# Substitutions in a nanobody against the GdmH transporter

The nanobody covered a surface of the GdmH transporter where strands and neighboring helices presented a patch of leucine and valine side chains, bordered by arginines and acidic loop residues.

Target sequence: MKLRTGVAVAAVVALGWGEWLNRRWSGVLVRPGEGGSEAVVVLGYRNTGTTANLVNRWRVRAGLRSVSAGDGRATRVIFTGGATGAGASEARLMAGHARSVLGFDGTVLLEEESRTTWENVTNVIPLIEDADRIKIVSQPAHALKARAYLRRQRPDLAERLVPAADYRFGEWLLLKPLLALYGLWTLRRLHHDERRA

Starting nanobody sequence: EVQLVESGGGLVQPGGSLRLSCAASGFTLRWDKASWVRQAPGKGLEWIGRISNAGRTDYNPSLKSLVTISRDNSKNTLYLQMNSLRAEDTATYYCATEGTYIDGKDKEYWGQGTTVTVSS

In silico complex, binder last:
Amino acid sequence: MKLRTGVAVAAVVALGWGEWLNRRWSGVLVRPGEGGSEAVVVLGYRNTGTTANLVNRWRVRAGLRSVSAGDGRATRVIFTGGATGAGASEARLMAGHARSVLGFDGTVLLEEESRTTWENVTNVIPLIEDADRIKIVSQPAHALKARAYLRRQRPDLAERLVPAADYRFGEWLLLKPLLALYGLWTLRRLHHDERRA
Amino acid sequence: EVQLVESGGGLVQPGGSLRLSCAASGFTLRWDKASWVRQAPGKGLEWIGRISNAGRTDYNPSLKSLVTISRDNSKNTLYLQMNSLRAEDTATYYCATEGTYIDGKDKEYWGQGTTVTVSS
């Protein structure tokens, strides 16, 4: 009884910590903004099959739910990520899922050459630089890394970053503590690199 | 209406240079990958090269030293610069897009072509 209670409390604390940290990351390096044209950038995840995998299917859903209501016609969705070998790019697989499975009928652009998060940001700039509002979508820590990269590459565009719907309470609930640990490691390396610059 | 219109073709002497243009209307050219392709009389299509939406170029290895692809986003226009032209470069030159999901369509668009004749 006492051991089970202690494990249950520890599990609740870990889950709460994972939720809280991911929520905080989703709000960093963004500012409120409304109106004008919108670009929603969805970062790809490594995908070796012929259809979007579980992670990429989730990233597509997170991207599409980030499209502003009532402004959908002025929104372009950009899927970014290259191919692993001779197969279709991550971007193309995500676009296929958005079109064929989720029925998204808005404007979709593809960036199919990137192999790193830094390249995702570099290579989407021509597709987003005329948008008034920019959303970057992935898991919260990964999206924050990409927002930090945009700020380093194009500070003027980073001022147009607005919140996306990449965080949702309870989504990936059991994995959020692991995502928080990975995010701390990833973002700690980013902070370290900025101090050396 | 989506259109690609090539221009700049004509007669040129061997060793000369020529710049072809491809003006796009009805869509934003930089949002898609764009290519140049040519067809010599009585022959099949030959891929020349492409420019990605990020601005990176990729060329047919046999033509790489003779051609340069560029894009002017303010004019919504694609260019093909050709140097050291030879009689075998006589062809109809086409620009094309590789298709993007715009308004639910993944569709290739081709221009009508412009003819380049290399002759004394």

All structures and binding effects described here came from computational prediction, not from laboratory measurement. Residues are numbered sequentially along each chain, without an antibody numbering scheme.

In the starting design, CDR1 placed W31 against target R76 and L109, while binder R30 and K33 formed salt bridges with target D130 and E112, respectively. CDR2 met target L110, E113, N123 and L127. In CDR3, Y101 lay against target A95, R99, V108 and L110, and binder D106 paired with target R92.

## Step 1: N53R/G99R/D106W

Incorporating N53R/G99R/D106W was predicted to reduce affinity greatly. Binder N53 had touched target L127 and hydrogen-bonded to the L110 backbone, while binder G99 had no steady contact. The variant could not be placed reliably. Three bulky side chains may have crowded the interface, and tryptophan could not reproduce the salt bridge to target R92. The starting design was retained.

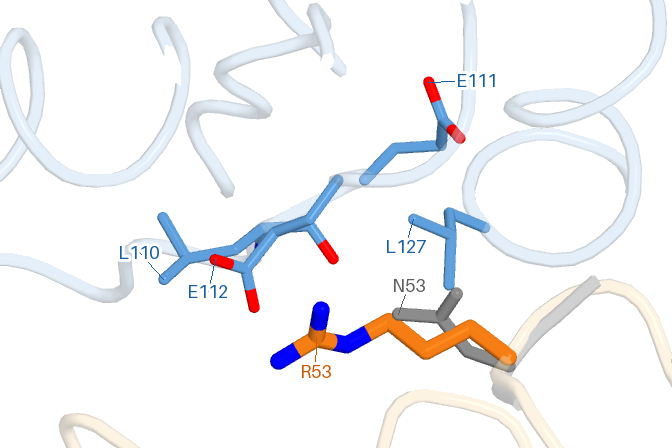
N53R is overlaid on the earlier pose near target L110, E111, E112 and L127, with the old side chain gray, the new one orange and target residues blue. The close-ups each come from a single predicted structure, whose polar contacts are dashed; the text goes by what most predictions agree on, which may be fewer bonds.

## Step 2: W31Y/D32Y

The modeled complex suggested that W31Y/D32Y tightened binding relative to the starting design. Binder Y31 preserved tryptophan's contact with target L109, reached L127 and hydrogen-bonded to R76 and D130. A ring tipped with a hydroxyl plausibly suited this boundary between nonpolar and charged surface, although its effect was not isolated. Neither residue at binder position 32 made a steady contact, and binder N53 lost its hydrogen bond. Both substitutions were carried forward.

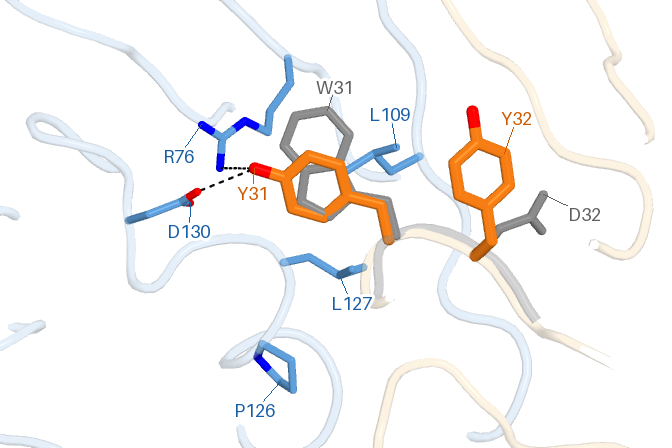
W31Y/D32Y is shown with target R76, L109, P126, L127 and D130.

## Step 3: R30K

Predicted binding after R30K was about the same. Binder R30 had paired with target D130, resting on P126 and hydrogen-bonding to its backbone. Lysine paired with target E129 instead. Meanwhile, binder Y32 reached target L109 and binder N53 regained its hydrogen bond, so gains may have balanced losses. The substitution was not kept.

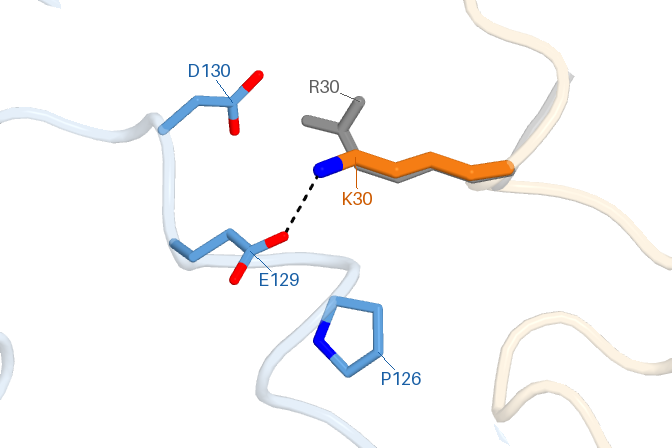
R30K is shown with target P126, E129 and D130.

## Step 4: Y31E

Introducing Y31E was expected to reduce affinity sharply, and no reliable pose emerged. Glutamate lacked the ring that had covered target L109 and L127, and it probably brought negative charge too close to target D130, despite the nearby R76. The best design so far kept Y31.

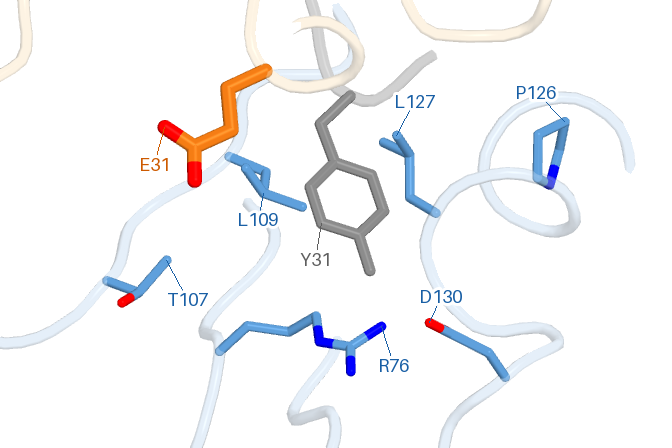
Y31E is shown with target R76, L109, L127 and D130.

## Step 5: Y101N/G104Y

The model indicated that Y101N/G104Y loosened binding compared with the best design so far. Binder Y101 had rested on target A95 and V108, whereas asparagine touched L109 in a shifted pose. The backbone of binder G104 had hydrogen-bonded to target R99 and G106, but tyrosine there found no steady partner. New contacts elsewhere apparently did not compensate for losing a ring at one position and glycine's flexibility at the other. The pair was discarded.

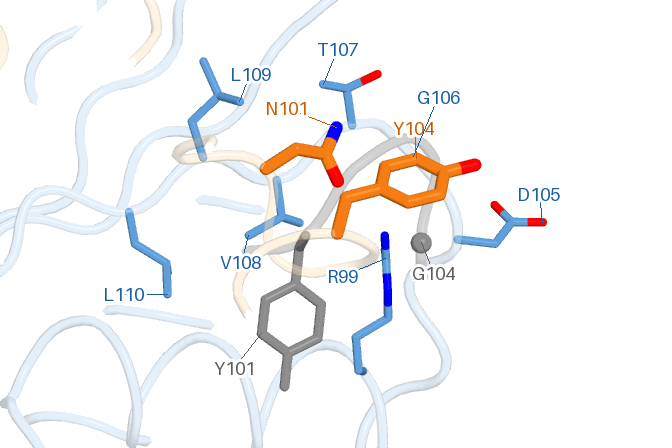
Y101N/G104Y is shown with target R99, G106, V108 and L109.

## Step 6: S52D/G99A

Computed binding after S52D/G99A was essentially unchanged. Binder S52 had grazed target E113, and aspartate put a like charge beside it. Alanine lost the backbone hydrogen bond from binder G99 to target R92. Elsewhere, two hydrogen bonds and a salt bridge disappeared, but added packing, including binder Y101 against target R92, may have offset these costs. Neither substitution was kept.

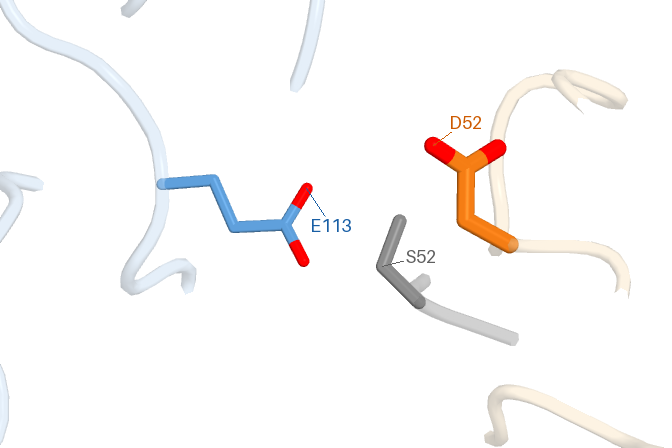
S52D is shown with target E113.

## Step 7: Y31M/T100M

Incorporating Y31M/T100M was predicted to lower affinity markedly, and the variant had no dependable pose. Methionine could offer neither the flat ring of binder Y31 nor its hydroxyl bonds to target R76 and D130. Binder T100 had only brushed target V108 and L109, making position 31 the likelier cause, though the two were not separated. Both substitutions were dropped.

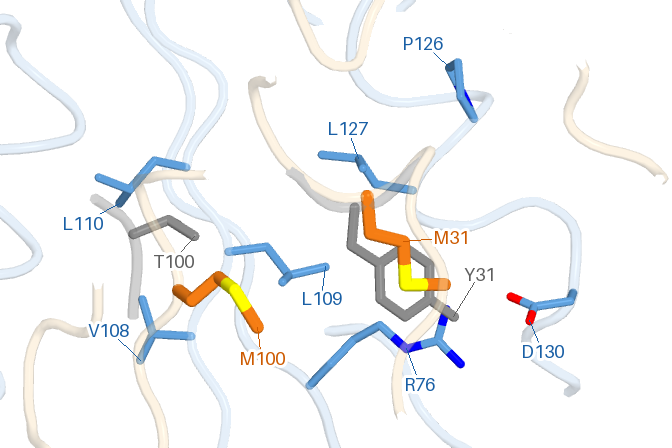
Y31M/T100M is shown with target R76, V108, L109, L127 and D130.

## Step 8: N53T

The modeled complex suggested that N53T strengthened binding over the best design so far. Both side chains lay against target L127, so the contacts alone did not explain the gain. Threonine's compact shape and methyl group may have suited the leucine better than a polar amide did. N53T was carried forward.

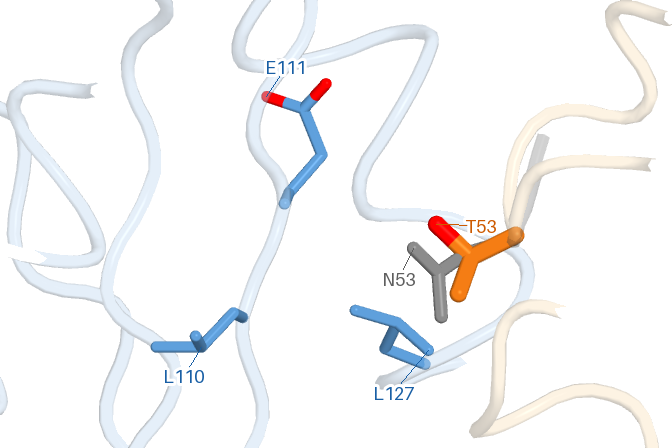
N53T is shown with target L110, E111 and L127.

## Step 9: T53D

Binding after T53D was predicted to be far weaker, with no trustworthy placement of the nanobody. Where threonine had met target L127, aspartate would probably have had to shed water against a nonpolar surface, close to acidic target E111. Binder T53 stayed.

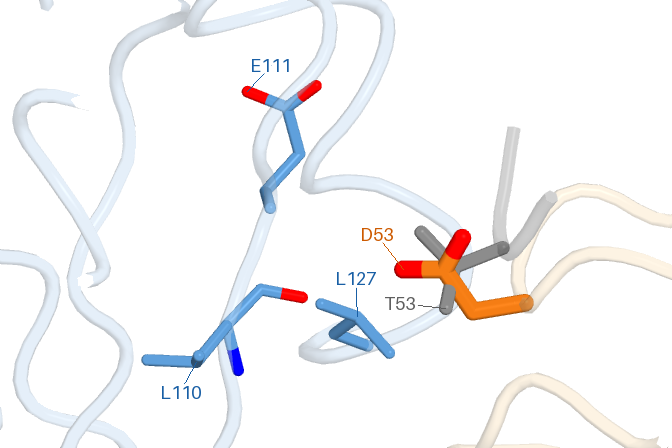
T53D is shown with target L110, E111 and L127.

## Step 10: Y31W/T53N/E108Q

Introducing Y31W/T53N/E108Q reduced the computed affinity. Binder W31 still covered target R76, L109 and L127, but lacked tyrosine's hydrogen bonds. Binder N53 added a hydrogen bond to the target L110 backbone, and binder position 108 had no steady contact before or after. Reversing step 8 probably contributed to the decline, although the other substitutions could also have mattered. The set was rejected.

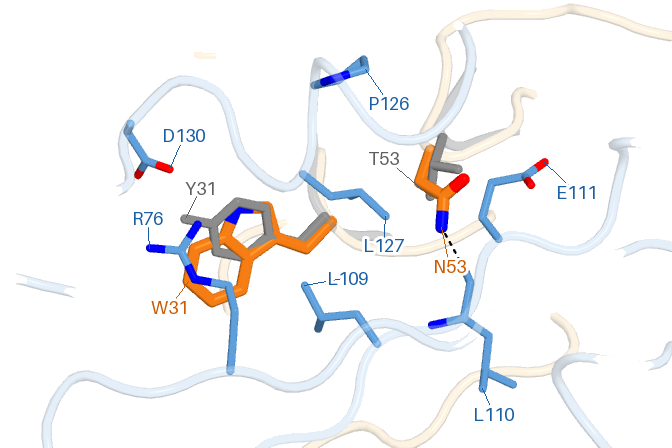
Y31W/T53N is shown with target R76, L109, L110, L127 and D130.

## Step 11: Y31W/D58K/T100G

The model indicated that Y31W/D58K/T100G tightened binding relative to the best design so far. Binder W31 again kept the packing without the hydrogen bonds, and position 58 had no steady target contact in either form. Binder G100 lightly touched target R92, where threonine had lacked a stable partner.

Elsewhere, binder D106 regained its salt bridge with target R92, binder Y32 met target L109, and binder R56 hydrogen-bonded to target N123, while a few other contacts lapsed. Glycine may have let CDR3 settle differently, but no single substitution could be credited. All three were carried forward.

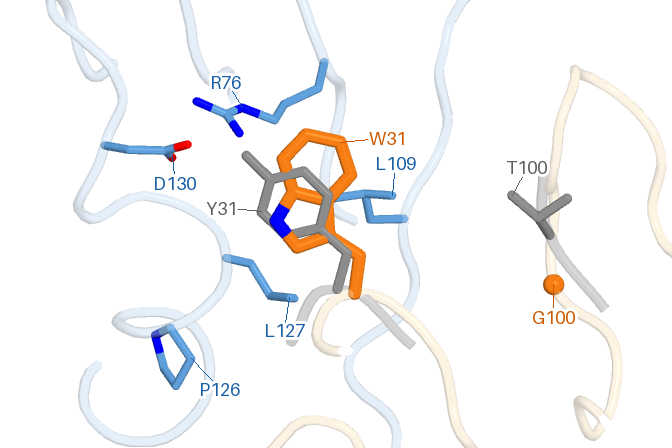
Y31W/T100G is shown with target R76, L109, P126, L127 and D130.

## Step 12: E98D/K107M

Modeled binding after E98D/K107M was about the same. Binder E98 had only skimmed target R92, whereas D98 formed a salt bridge with it. However, binder D106 lost its own bridge to that arginine, suggesting an exchange of partners with little net benefit. Binder Y101 traded some packing for a backbone hydrogen bond, and position 107 made no steady contact either way. The pair was not kept.

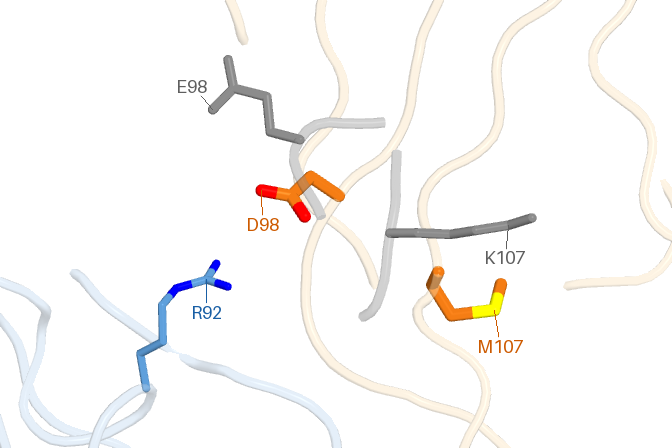
E98D/K107M is shown with target R92.

## Step 13: E98D/E108N

Incorporating E98D/E108N was predicted to boost affinity. Binder position 98 gave up its faint contact with target R92, and neither new residue engaged the target steadily, so contacts did not account for the result. An effect on CDR3 shape or overall charge was possible. Both substitutions were carried forward.

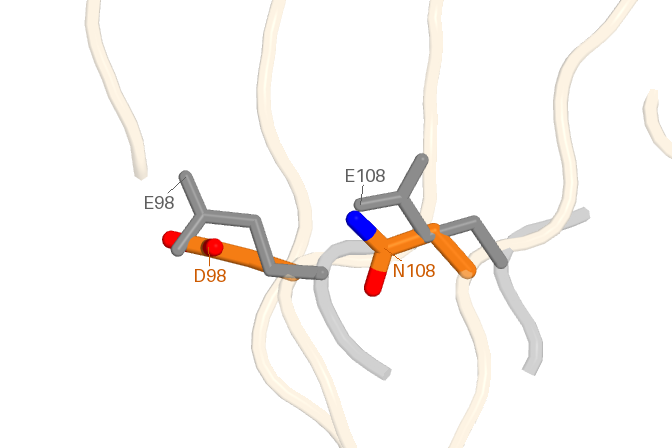
E98D/E108N is shown with no target residue close enough to draw.

## Step 14: G100A/Y101F

The modeled complex suggested that G100A/Y101F weakened binding compared with the best design so far. Binder Y101 had lain against target A95, R99, V108 and L110; phenylalanine kept only V108, adding a backbone hydrogen bond to it. Binder A100 grazed target V108 and L109 instead of R92, and the binder lost its D106 salt bridge and Y32 packing. Either the missing hydroxyl or the added methyl could have repositioned the loop. Neither was retained.

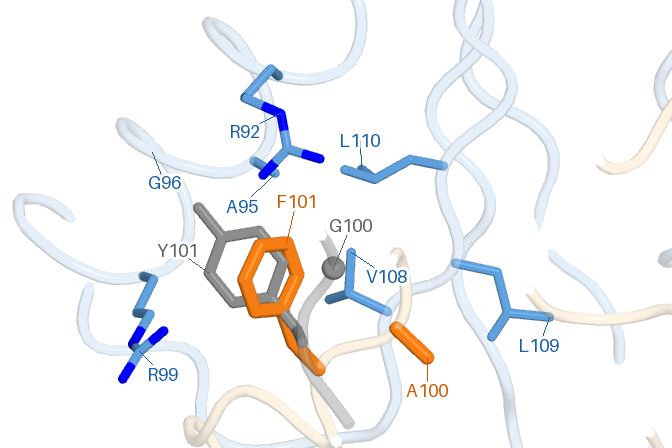
G100A/Y101F is shown with target R92, A95, R99, V108, L109 and L110.

## Step 15: S52T/G99T/Y101V

Predicted binding after S52T/G99T/Y101V was much weaker. Binder T52 preserved serine's hydrogen bond to target E113 and added packing. Binder T99 lost glycine's light contact with target R92, and the binder D106 salt bridge disappeared. Valine at binder position 101 made only a backbone hydrogen bond to target R99, probably being too short to span the surface that tyrosine had covered. That was a plausible cause, though not an isolated one, and the set was discarded.

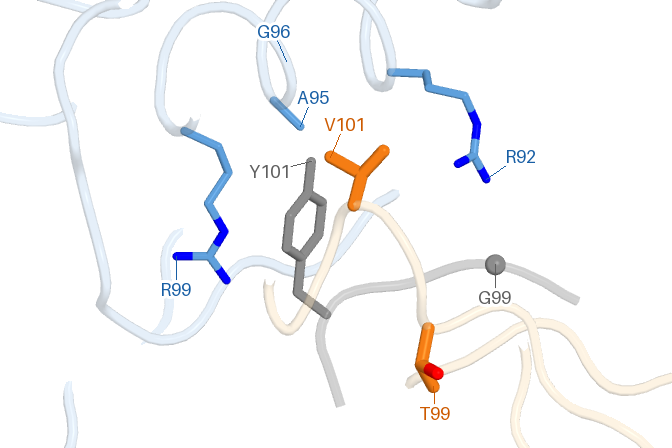
G99T/Y101V is shown near target R92, A95, G96 and R99, with the old binder overlaid on the new pose.

## The final design: D32Y/N53T/D58K/E98D/T100G/E108N

The design from step 13 was the best overall, with far stronger predicted binding than the start and a confidently modeled interface. Position 31 had returned to tryptophan.

Final nanobody sequence: EVQLVESGGGLVQPGGSLRLSCAASGFTLRWYKASWVRQAPGKGLEWIGRISTAGRTKYNPSLKSLVTISRDNSKNTLYLQMNSLRAEDTATYYCATDGGYIDGKDKNYWGQGTTVTVSS

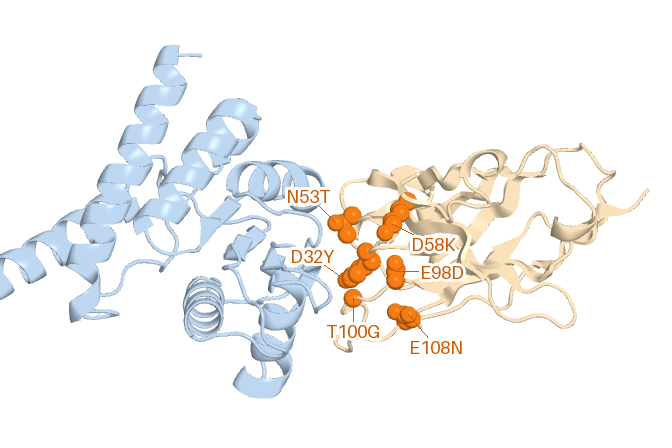
The final complex is shown with the target pale blue, the binder pale orange and side chains that differ from the start as orange spheres.

## What this target wants from a binder

The predictions favored two aromatic anchors: tryptophan or tyrosine at binder position 31, against target R76, L109 and L127, and tyrosine at binder position 101, across target A95, R99, V108 and L110. Small, uncharged threonine was preferred at binder position 53, beside target L127. The best design also had glycines at 99, 100 and 104, although these were never varied alone.

Around the anchors, the favored model paired binder R30, K33, R56 and D106 with target D130, E112, E113 and R92, respectively. This charged rim tolerated some rearrangement. The predictions argued against acidic residues at binder positions 31 and 53 and, less certainly because the substitutions came in groups, against removing either aromatic ring or adding bulk at 53, 100, 104 or 106.